# Antibody substitutions against a coiled-coil protein

The target is a coiled coil domain-containing protein from Prosthecochloris.

Target sequence: MSDKQDFRDRISNQLNVWEAQIDKLKAQIDEASADMKAEYYKKLDELKERREEVKKQFEEVRHSGESSWENLKNKVEKNTDDLKESFDSFINRLKQ

Starting antibody Fv, with heavy and light chains each numbered sequentially: VH: EVQLVESGGGLVQPGGSLRLSCAASEFTFSSYDMSWVRQAPGKGLEWVSVITTSGYIDYADSVKGRFTISRDSSKNTLYLQMNSLRAEDTAVYYCARDEDYDGLQYWGQGTLVTVSS VL: DIQMTQPPSPLFASVGDRVTITCRASQSIGNYLAWYQQKPGKAPKLLIYKASTLQSGVPSRFSGSGSETEFTLTISSLQPDDFATYYCQQDDLYPLTFGQGTKVEIK

Computed backbone of the complex, before any changes:
């Protein structure tokens, strides 16, 4: 199993997890109090936009030459980890 | 079931333009990566273009600068604008749902473009 | 661009034969290889992705193997429905590229 394949599987799986979480979070926000709904939808939209940026960077790895691949891989991994923390923080906040 | 239906093919003179459409059913196409693939009569398959959910777009070198992929989410439709057509662009054009590293899973039945004087 | 090479067509075979079709990539593509079946006048049909994963609804007589640069599609016992053209496709880097196809014809 190549390092490239492992990276691609990890990022692809994480993007799919977030897609499912976005749908679940929409349902949870719809049940929230009216005074908090607007703020929660704004945050969800920010997470959605960041997920799309990670996906775009991930797609660019398919176009990169071998000399730039390592830099793009590291950037995608870092941004994925940062976004995962943001998703987890938002999910915990909704449970309060 | 997922269905893709291409349209807009026909006979056109060299240097002309044509716009292909691909209508999707049973899924929101903007939630998936989409590709165009063509096949010249009696020849093999050639990937033409992709548009991804994040808006990344790429083309085969043979069509770059002449073809433009786009989508209209309100109509659930993918487009391929073909300009400056050449005889070698003669082919059946397929749209396909691109499952990233899981292959091109769903294909339409194709629309024929013939470039001839 | 990654070039995909398949053996010359046609490949002649009889019903019941074990058929192997090879595909070679010009550089390593990991396991990012797909196989398609195409019959005249029809769109291609995905058989196998990621070199060895059988697509849902595809008969179990189809299998794929290989990695990096050399790949094989195997039909364990050829059926009448299997006379068709088979394409490999690398799914690693854009532009996506196909082999030229291998036509399986009746012997």
């Amino acid at each position: 199993m190549s390092d490239k394949q492992d990276f691609r599987d990890r990022i692809s799986n994480q993007l799919n997890v977030w897609e499912a979480q976005i749908d679940k979070l929409k349902a949870q926000i719809d049940e929230a109090s009216a005074d908090m709904k607007a703020e929660y939808y704004k945050k969800l939209d920010e997470l959605k936009e960041r997920r799309e940026e990670v996906k775009k960077q991930f797609e660019e790895v398919r176009h990169s030459g071998e000399s730039s691949w390592e830099n793009l891989k590291n950037k995608v991994e870092k941004n994925t980890d940062d976004l995962k923390e943001s998703f987890d923080s938002f999910i915990n906040r909704l449970k309060q | 079931e997922v269905q893709l239906v291409e349209s807009g093919g026909g006979l056109v003179q060299p240097g002309g333009s044509l716009r292909l459409s691909c209508a999707a059913s049973e899924f929101t196409f903007s939630s998936y990566d989409m590709s165009w693939v063509r096949q010249a009569p009696g020849k093999g398959l050639e990937w033409v273009s992709v548009i991804t959910t994040s808006g990344y777009i790429d083309y085969a070198d043979s069509v770059k600068g002449r073809f433009t992929i786009s989508r209209d989410s309100s109509k659930n439709t993918l487009y391929l604008q073909m300009n400056s057509l050449r005889a070698e662009d003669t082919a059946v054009y397929y749209c396909a749902r691109d499952e990233d590293y899981d292959g091109l899973q769903y294909w339409g039945q194709g629309t024929l473009v013939t470039v001839s004087s | 661009d990654i070039q995909m090479t398949q053996p010359p067509s046609p490949l002649f075979a009889s019903v019941g034969d074990r058929v192997t079709i090879t595909c070679r990539a010009s550089q390593s593509i990991g396991n990012y290889l797909a196989w398609y079946q195409q019959k005249p006048g029809k769109a291609p049909k995905l058989l196998i992705y990621k070199a060895s994963t059988l697509q849902s609804g595809v008969p179990s007589r189809f299998s794929g193997s290989g990695s990096e640069t050399e790949f094989t599609l195997t039909i364990s016992s050829l059926q009448p429905d299997d006379f068709a053209t088979y394409y490999c496709q690398q799914d690693d880097l854009y532009p996506l590229t196909f082999g030229q196809g291998t036509k399986v014809e009746i012997k």

Every structure and outcome here is computed, and no binding has been measured.

## 1. Heavy D33N + heavy T53R

The starting antibody, our first template, has no reliable pose. What happens if it loses an acid and gains an arginine? The calculation disfavors the design. Its placement stays uncertain, so no contacts explain why.

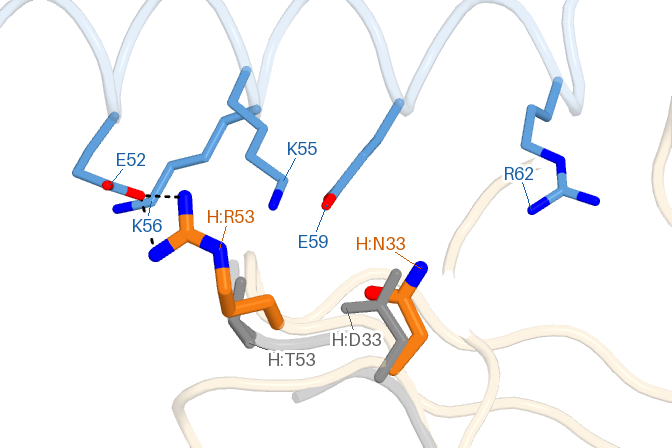
Heavy T53R and D33N near target Glu52, Lys55 and Glu59, with the old binder overlaid on the new pose (old side chains gray, new orange, target blue). Dashes in these pictures mark polar contacts in a single prediction; the description keeps to bonds found in a majority of the models.

## 2. Heavy D33E + light D92Y

What about lengthening heavy Asp33 instead, and making a light-chain acid aromatic? This is also disfavored, again without a pose to interpret.

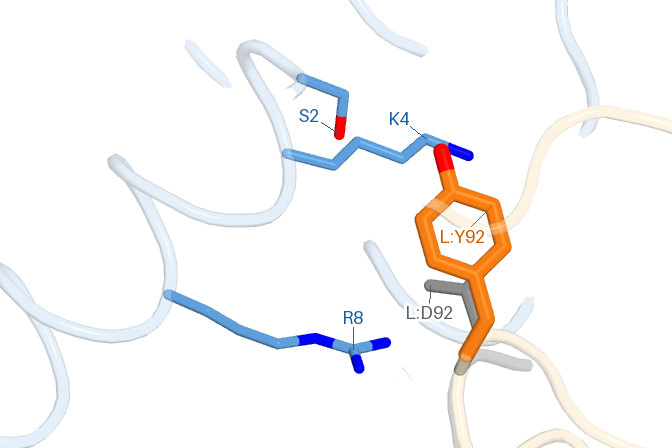
Light D92Y near target Ser2, Lys4 and Arg8.

## 3. Heavy T52A + heavy D100I

What if two polar residues in the heavy loops become nonpolar? The calculation strongly favors this design, which becomes the template. A defined pose emerges: heavy Ile100 rests against target Ser12, Leu15 and Lys55, and its backbone hydrogen-bonds to Asn16. Heavy Ala52 grazes target Glu59. Isoleucine probably suits that partly nonpolar patch better than an acid, though neither substitution is tested alone.

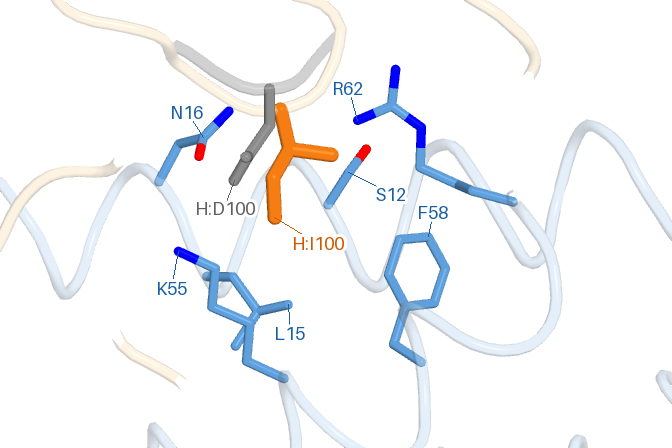
Heavy D100I, overlaid on the new pose, among target Ser12, Leu15, Asn16 and Lys55.

## 4. Light G30K + light D92Y

Light Gly30 skims target Gln5, while light Asp92 forms a salt bridge with target Arg8 and a backbone hydrogen bond to Arg62. How do larger residues fare? They are strongly disfavored. The pose becomes unreliable, leaving the cause unclear.

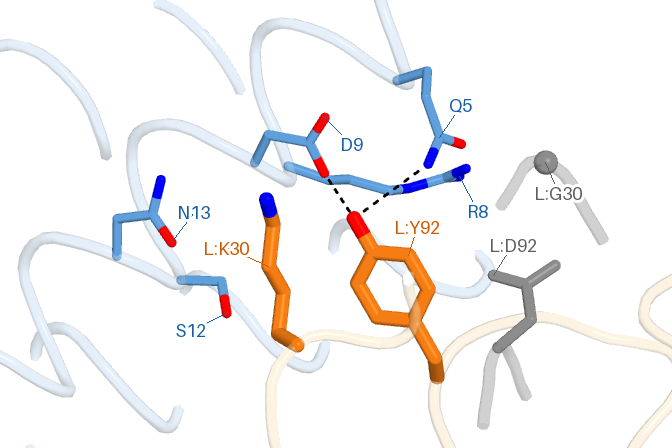
Light D92Y and G30K near target Gln5, Arg8 and Asp9.

## 5. Heavy E99D + light L93S

Heavy Glu99 sits near another acid, target Glu19, and light Leu93 leans on target Arg62. Should both be shorter? The calculation disfavors that. Neither new residue keeps a steady contact, and light Tyr94 loses its backbone bond with target Arg62. Losses there may outweigh any relief of repulsion.

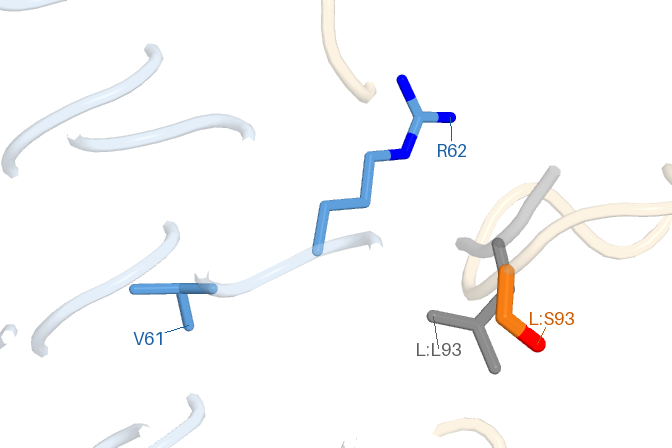
Light L93S beside target Val61 and Arg62.

## 6. Heavy D102N + light D92Y

Heavy Asp102 hydrogen-bonds to target Asn16, and light Asp92 pairs with target Arg8. What does removing both charges do? The calculation is essentially indifferent, and the template stays. Heavy Asn102 only brushes target Asn16, light Tyr92 lies against target Arg8, and light Lys50 gains a salt bridge with target Asp9. Gains and losses may cancel, hinting that light D92Y alone does not explain design 4.

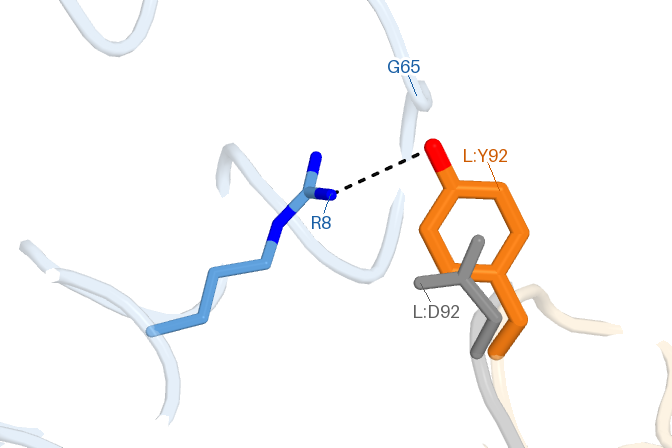
Light D92Y beside target Arg8 and Gly65.

## 7. Heavy S31G + light Y32G

Heavy Ser31 hardly reaches target Glu19, while light Tyr32 covers target Arg8 and hydrogen-bonds to Asp9. How do two glycines compare? They are disfavored. The pose shifts: heavy Gly31 gains a backbone bond to target Lys55, but heavy Asp33 loses its salt bridge there. Light Gly32 merely grazes target Arg8, so the missing ring may matter.

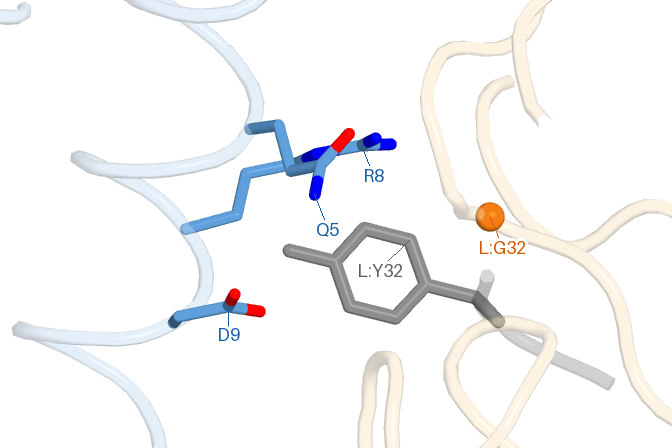
Light Y32G near target Gln5, Arg8 and Asp9.

## 8. Heavy D58L + light Y32N

Heavy Asp58 hydrogen-bonds to target His63, and light Tyr32 spans target Arg8 and Asp9. Can leucine and asparagine take over? The calculation strongly disfavors them, and no dependable pose remains. Leucine's side chain cannot hydrogen-bond and asparagine lacks tyrosine's broad face; either could contribute.

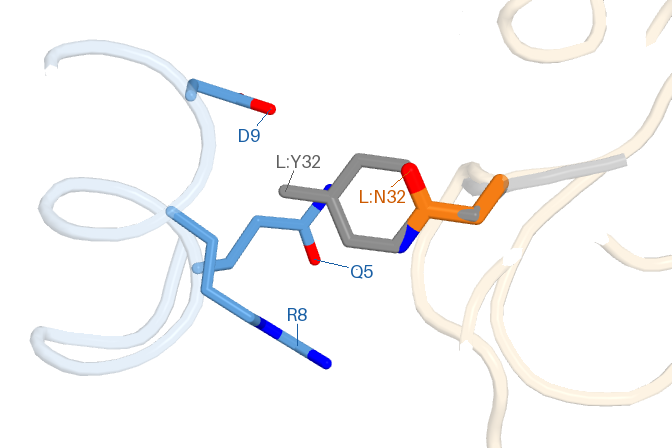
Light Y32N, overlaid on the earlier pose, near target Gln5, Arg8 and Asp9.

## 9. Heavy T53Y + light D91N

Heavy Thr53 hydrogen-bonds to target Glu52 and Lys55, and light Asp91 holds target Arg62 by a salt bridge and a backbone bond. What do a ring and an amide bring? The design is strongly disfavored and cannot be placed reliably. Tyrosine may crowd a small polar site, although the lost charge could also count.

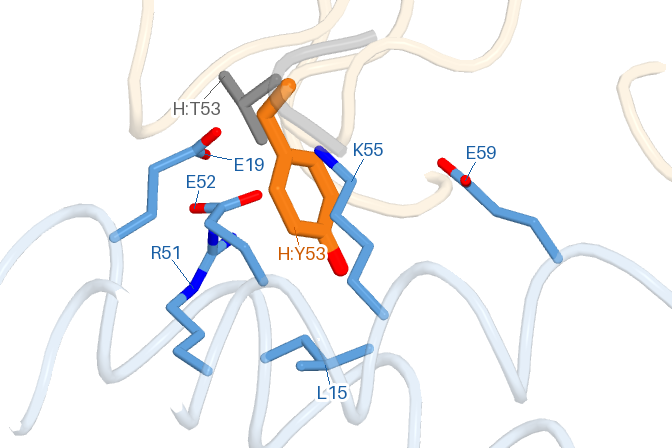
Heavy T53Y, overlaid on the earlier pose, near target Arg51, Glu52 and Lys55.

## 10. Heavy T53S + heavy D102N

What if heavy Thr53, beside target Glu52 and Lys55, shrinks instead, while heavy Asp102, beside target Asn16, loses its charge? The calculation favors this pair, making it the template. Heavy Ser53 keeps both hydrogen bonds, while heavy Asn102 scarcely meets target Asn16. Heavy Thr28 and Ser31 gain backbone bonds to target Asp23 and Arg51 respectively, though light Asp91 loses its salt bridge. Dropping a methyl may let the heavy loops settle, but its effect is not isolated.

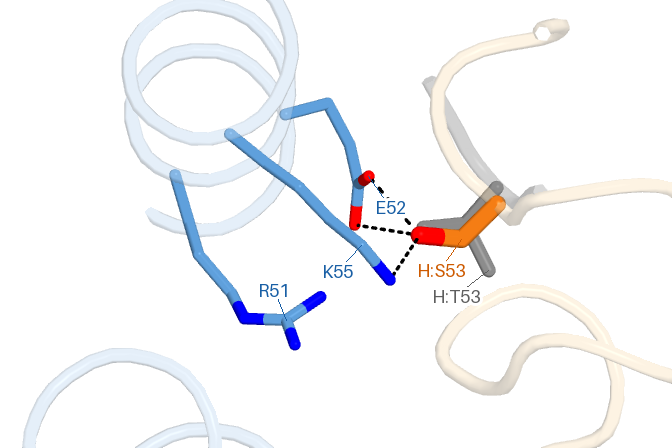
Heavy T53S beside target Arg51, Glu52 and Lys55.

## 11. Heavy I100L + light N31I

Heavy Ile100 now nestles against target Ser12, Lys55 and Phe58, and light Asn31 hydrogen-bonds to target Gln5. How do an isomer and an extra nonpolar residue fare? They are disfavored. Heavy Leu100 keeps those contacts and adds target Leu15, while light Ile31 touches target Gln5 without bonding. That lost bond, and another between heavy Ser31 and target Arg51, may explain the result.

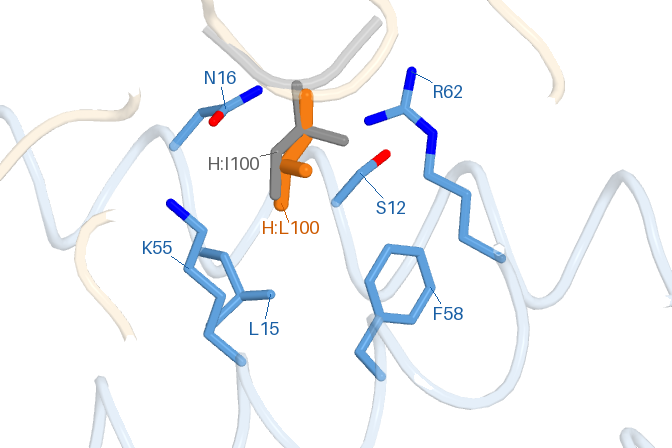
Heavy I100L among target Ser12, Leu15, Lys55 and Phe58.

## 12. Heavy T28K + light K50L

Heavy Thr28 touches target Ile22 and hydrogen-bonds to Asp23; light Lys50 pairs with target Asp9 and bonds to Asn13. What follows from adding one lysine and removing another? The calculation disfavors the exchange. Neither newcomer makes a lasting contact, and gains near target Glu60 and His63 apparently fail to compensate.

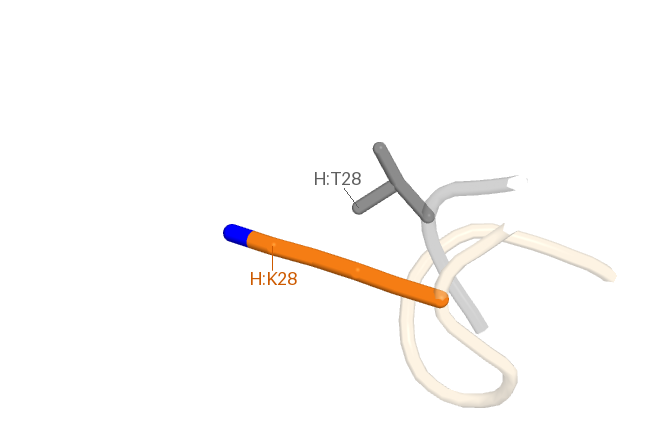
Heavy T28K, overlaid on the new pose, with no target residue near enough to draw.

## 13. Heavy S54N + light N31R

Heavy Ser54 bonds to target Glu52 and Glu59 and touches Lys56, while light Asn31 bonds to target Gln5. Does longer reach help? The design is strongly disfavored. Heavy Asn54 bonds to target Glu60 and light Arg31 pairs with target Asp9, but the pose shifts, breaking bonds to target Asp23 and Arg51. The new contacts seem to cost the overall fit.

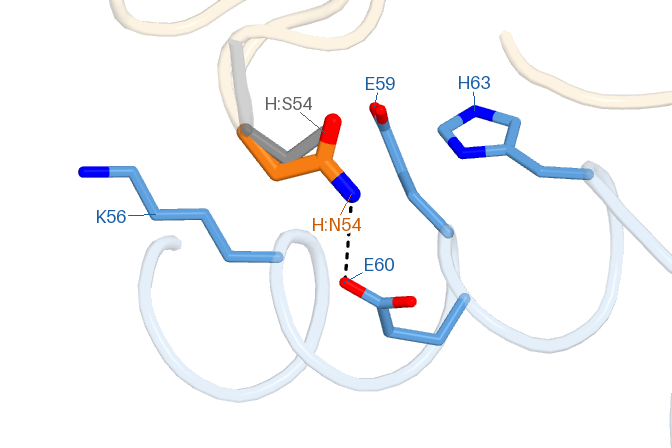
Heavy S54N, overlaid on the new pose, near target Lys56, Glu59 and Glu60.

## 14. Heavy Y32L + heavy I100G

Heavy Tyr32 lies on target Glu19 and bonds to Asp23, and heavy Ile100 meets target Ser12, Lys55 and Phe58. What does trimming both do? The calculation strongly disfavors it. Heavy Leu32 has no stable contact, and heavy Gly100 only skims target Arg62. Lost packing at either or both sites is the likely cause.

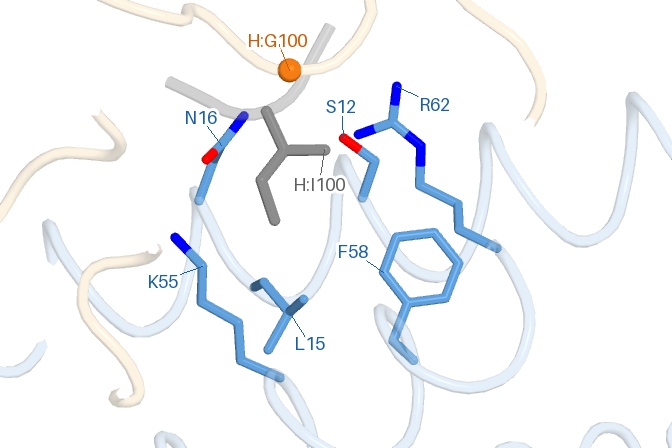
Heavy I100G among target Ser12, Lys55, Phe58 and Arg62.

## 15. Heavy Y56I + heavy E99Q

Heavy Tyr56 rests on target His63, and heavy Glu99 still neighbors target Glu19. What about a branched side chain and an amide? This design is favored and becomes the template. Heavy Ile56 contacts target Lys56, Glu59 and His63, while heavy Gln99 touches target Asn16 and hydrogen-bonds to Glu19. Light Asp91 also regains its salt bridge with target Arg62. Broader packing and relief of repulsion may both contribute.

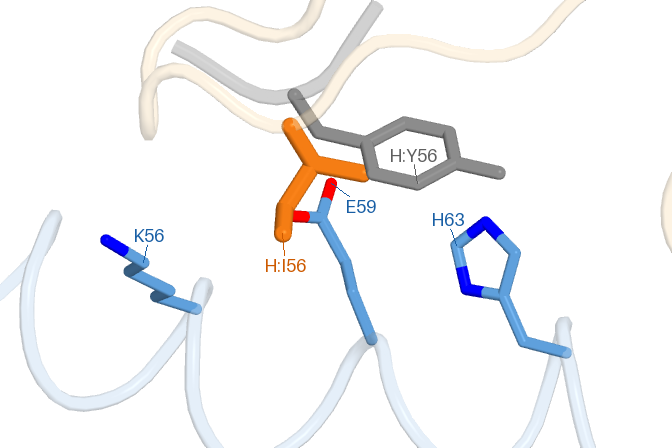
Heavy Y56I beside target Lys56, Glu59 and His63.

## 16. Heavy A52E + heavy Q99N

Heavy Ala52 just reaches target Glu59, and heavy Gln99 engages target Asn16 and Glu19. What if the first grows and the second shrinks? The calculation disfavors the pair. Heavy Asn99 keeps both contacts. Heavy Glu52 bonds to target His63 but presses against Glu59, so charge repulsion is a plausible cause.

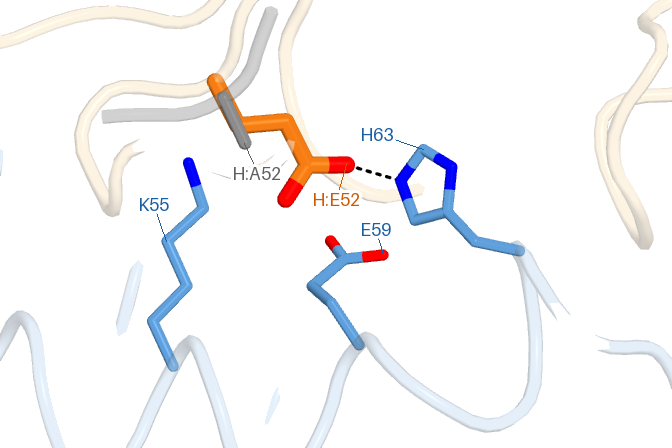
Heavy A52E near target Lys55, Glu59 and His63.

## What the target wants from a binder

The best overall is design 15, strongly favored over the start and with a confidently predicted interface. It carries heavy T52A + T53S + Y56I + E99Q + D100I + D102N, with the light chain unchanged.

Final sequence: VH: EVQLVESGGGLVQPGGSLRLSCAASEFTFSSYDMSWVRQAPGKGLEWVSVIASSGIIDYADSVKGRFTISRDSSKNTLYLQMNSLRAEDTAVYYCARDQIYNGLQYWGQGTLVTVSS VL: DIQMTQPPSPLFASVGDRVTITCRASQSIGNYLAWYQQKPGKAPKLLIYKASTLQSGVPSRFSGSGSETEFTLTISSLQPDDFATYYCQQDDLYPLTFGQGTKVEIK

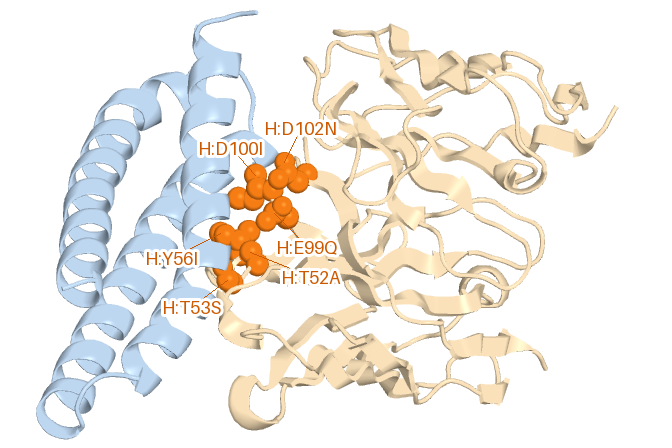
The final complex, with the target pale blue, the binder pale orange and substituted side chains as orange spheres.

The predictions favor nonpolar bulk at the center, where heavy Ile100 and Tyr101 meet target Ser12 and Phe58, and neutral heavy Gln99 opposite target Glu19. Along target Glu52 to His63, they favor small heavy Ala52, the compact hydroxyls of heavy Ser53 and Ser54, and branched heavy Ile56.

The favored design also keeps polar anchors: heavy Thr28 and Tyr32 at target Asp23, light Tyr32 at target Asp9, and light Tyr94 at target Arg62. Three acids, heavy Asp33, light Asp91 and light Asp92, pair with target Lys55, Arg62 and Arg8 respectively.

Because substitutions come in pairs, single-position rules remain inferences. Still, the predictions argue against acids facing target Glu19 or added beside Glu59, larger residues at heavy positions 53 and 54, and stripping down heavy Ile100 or either chain's Tyr32.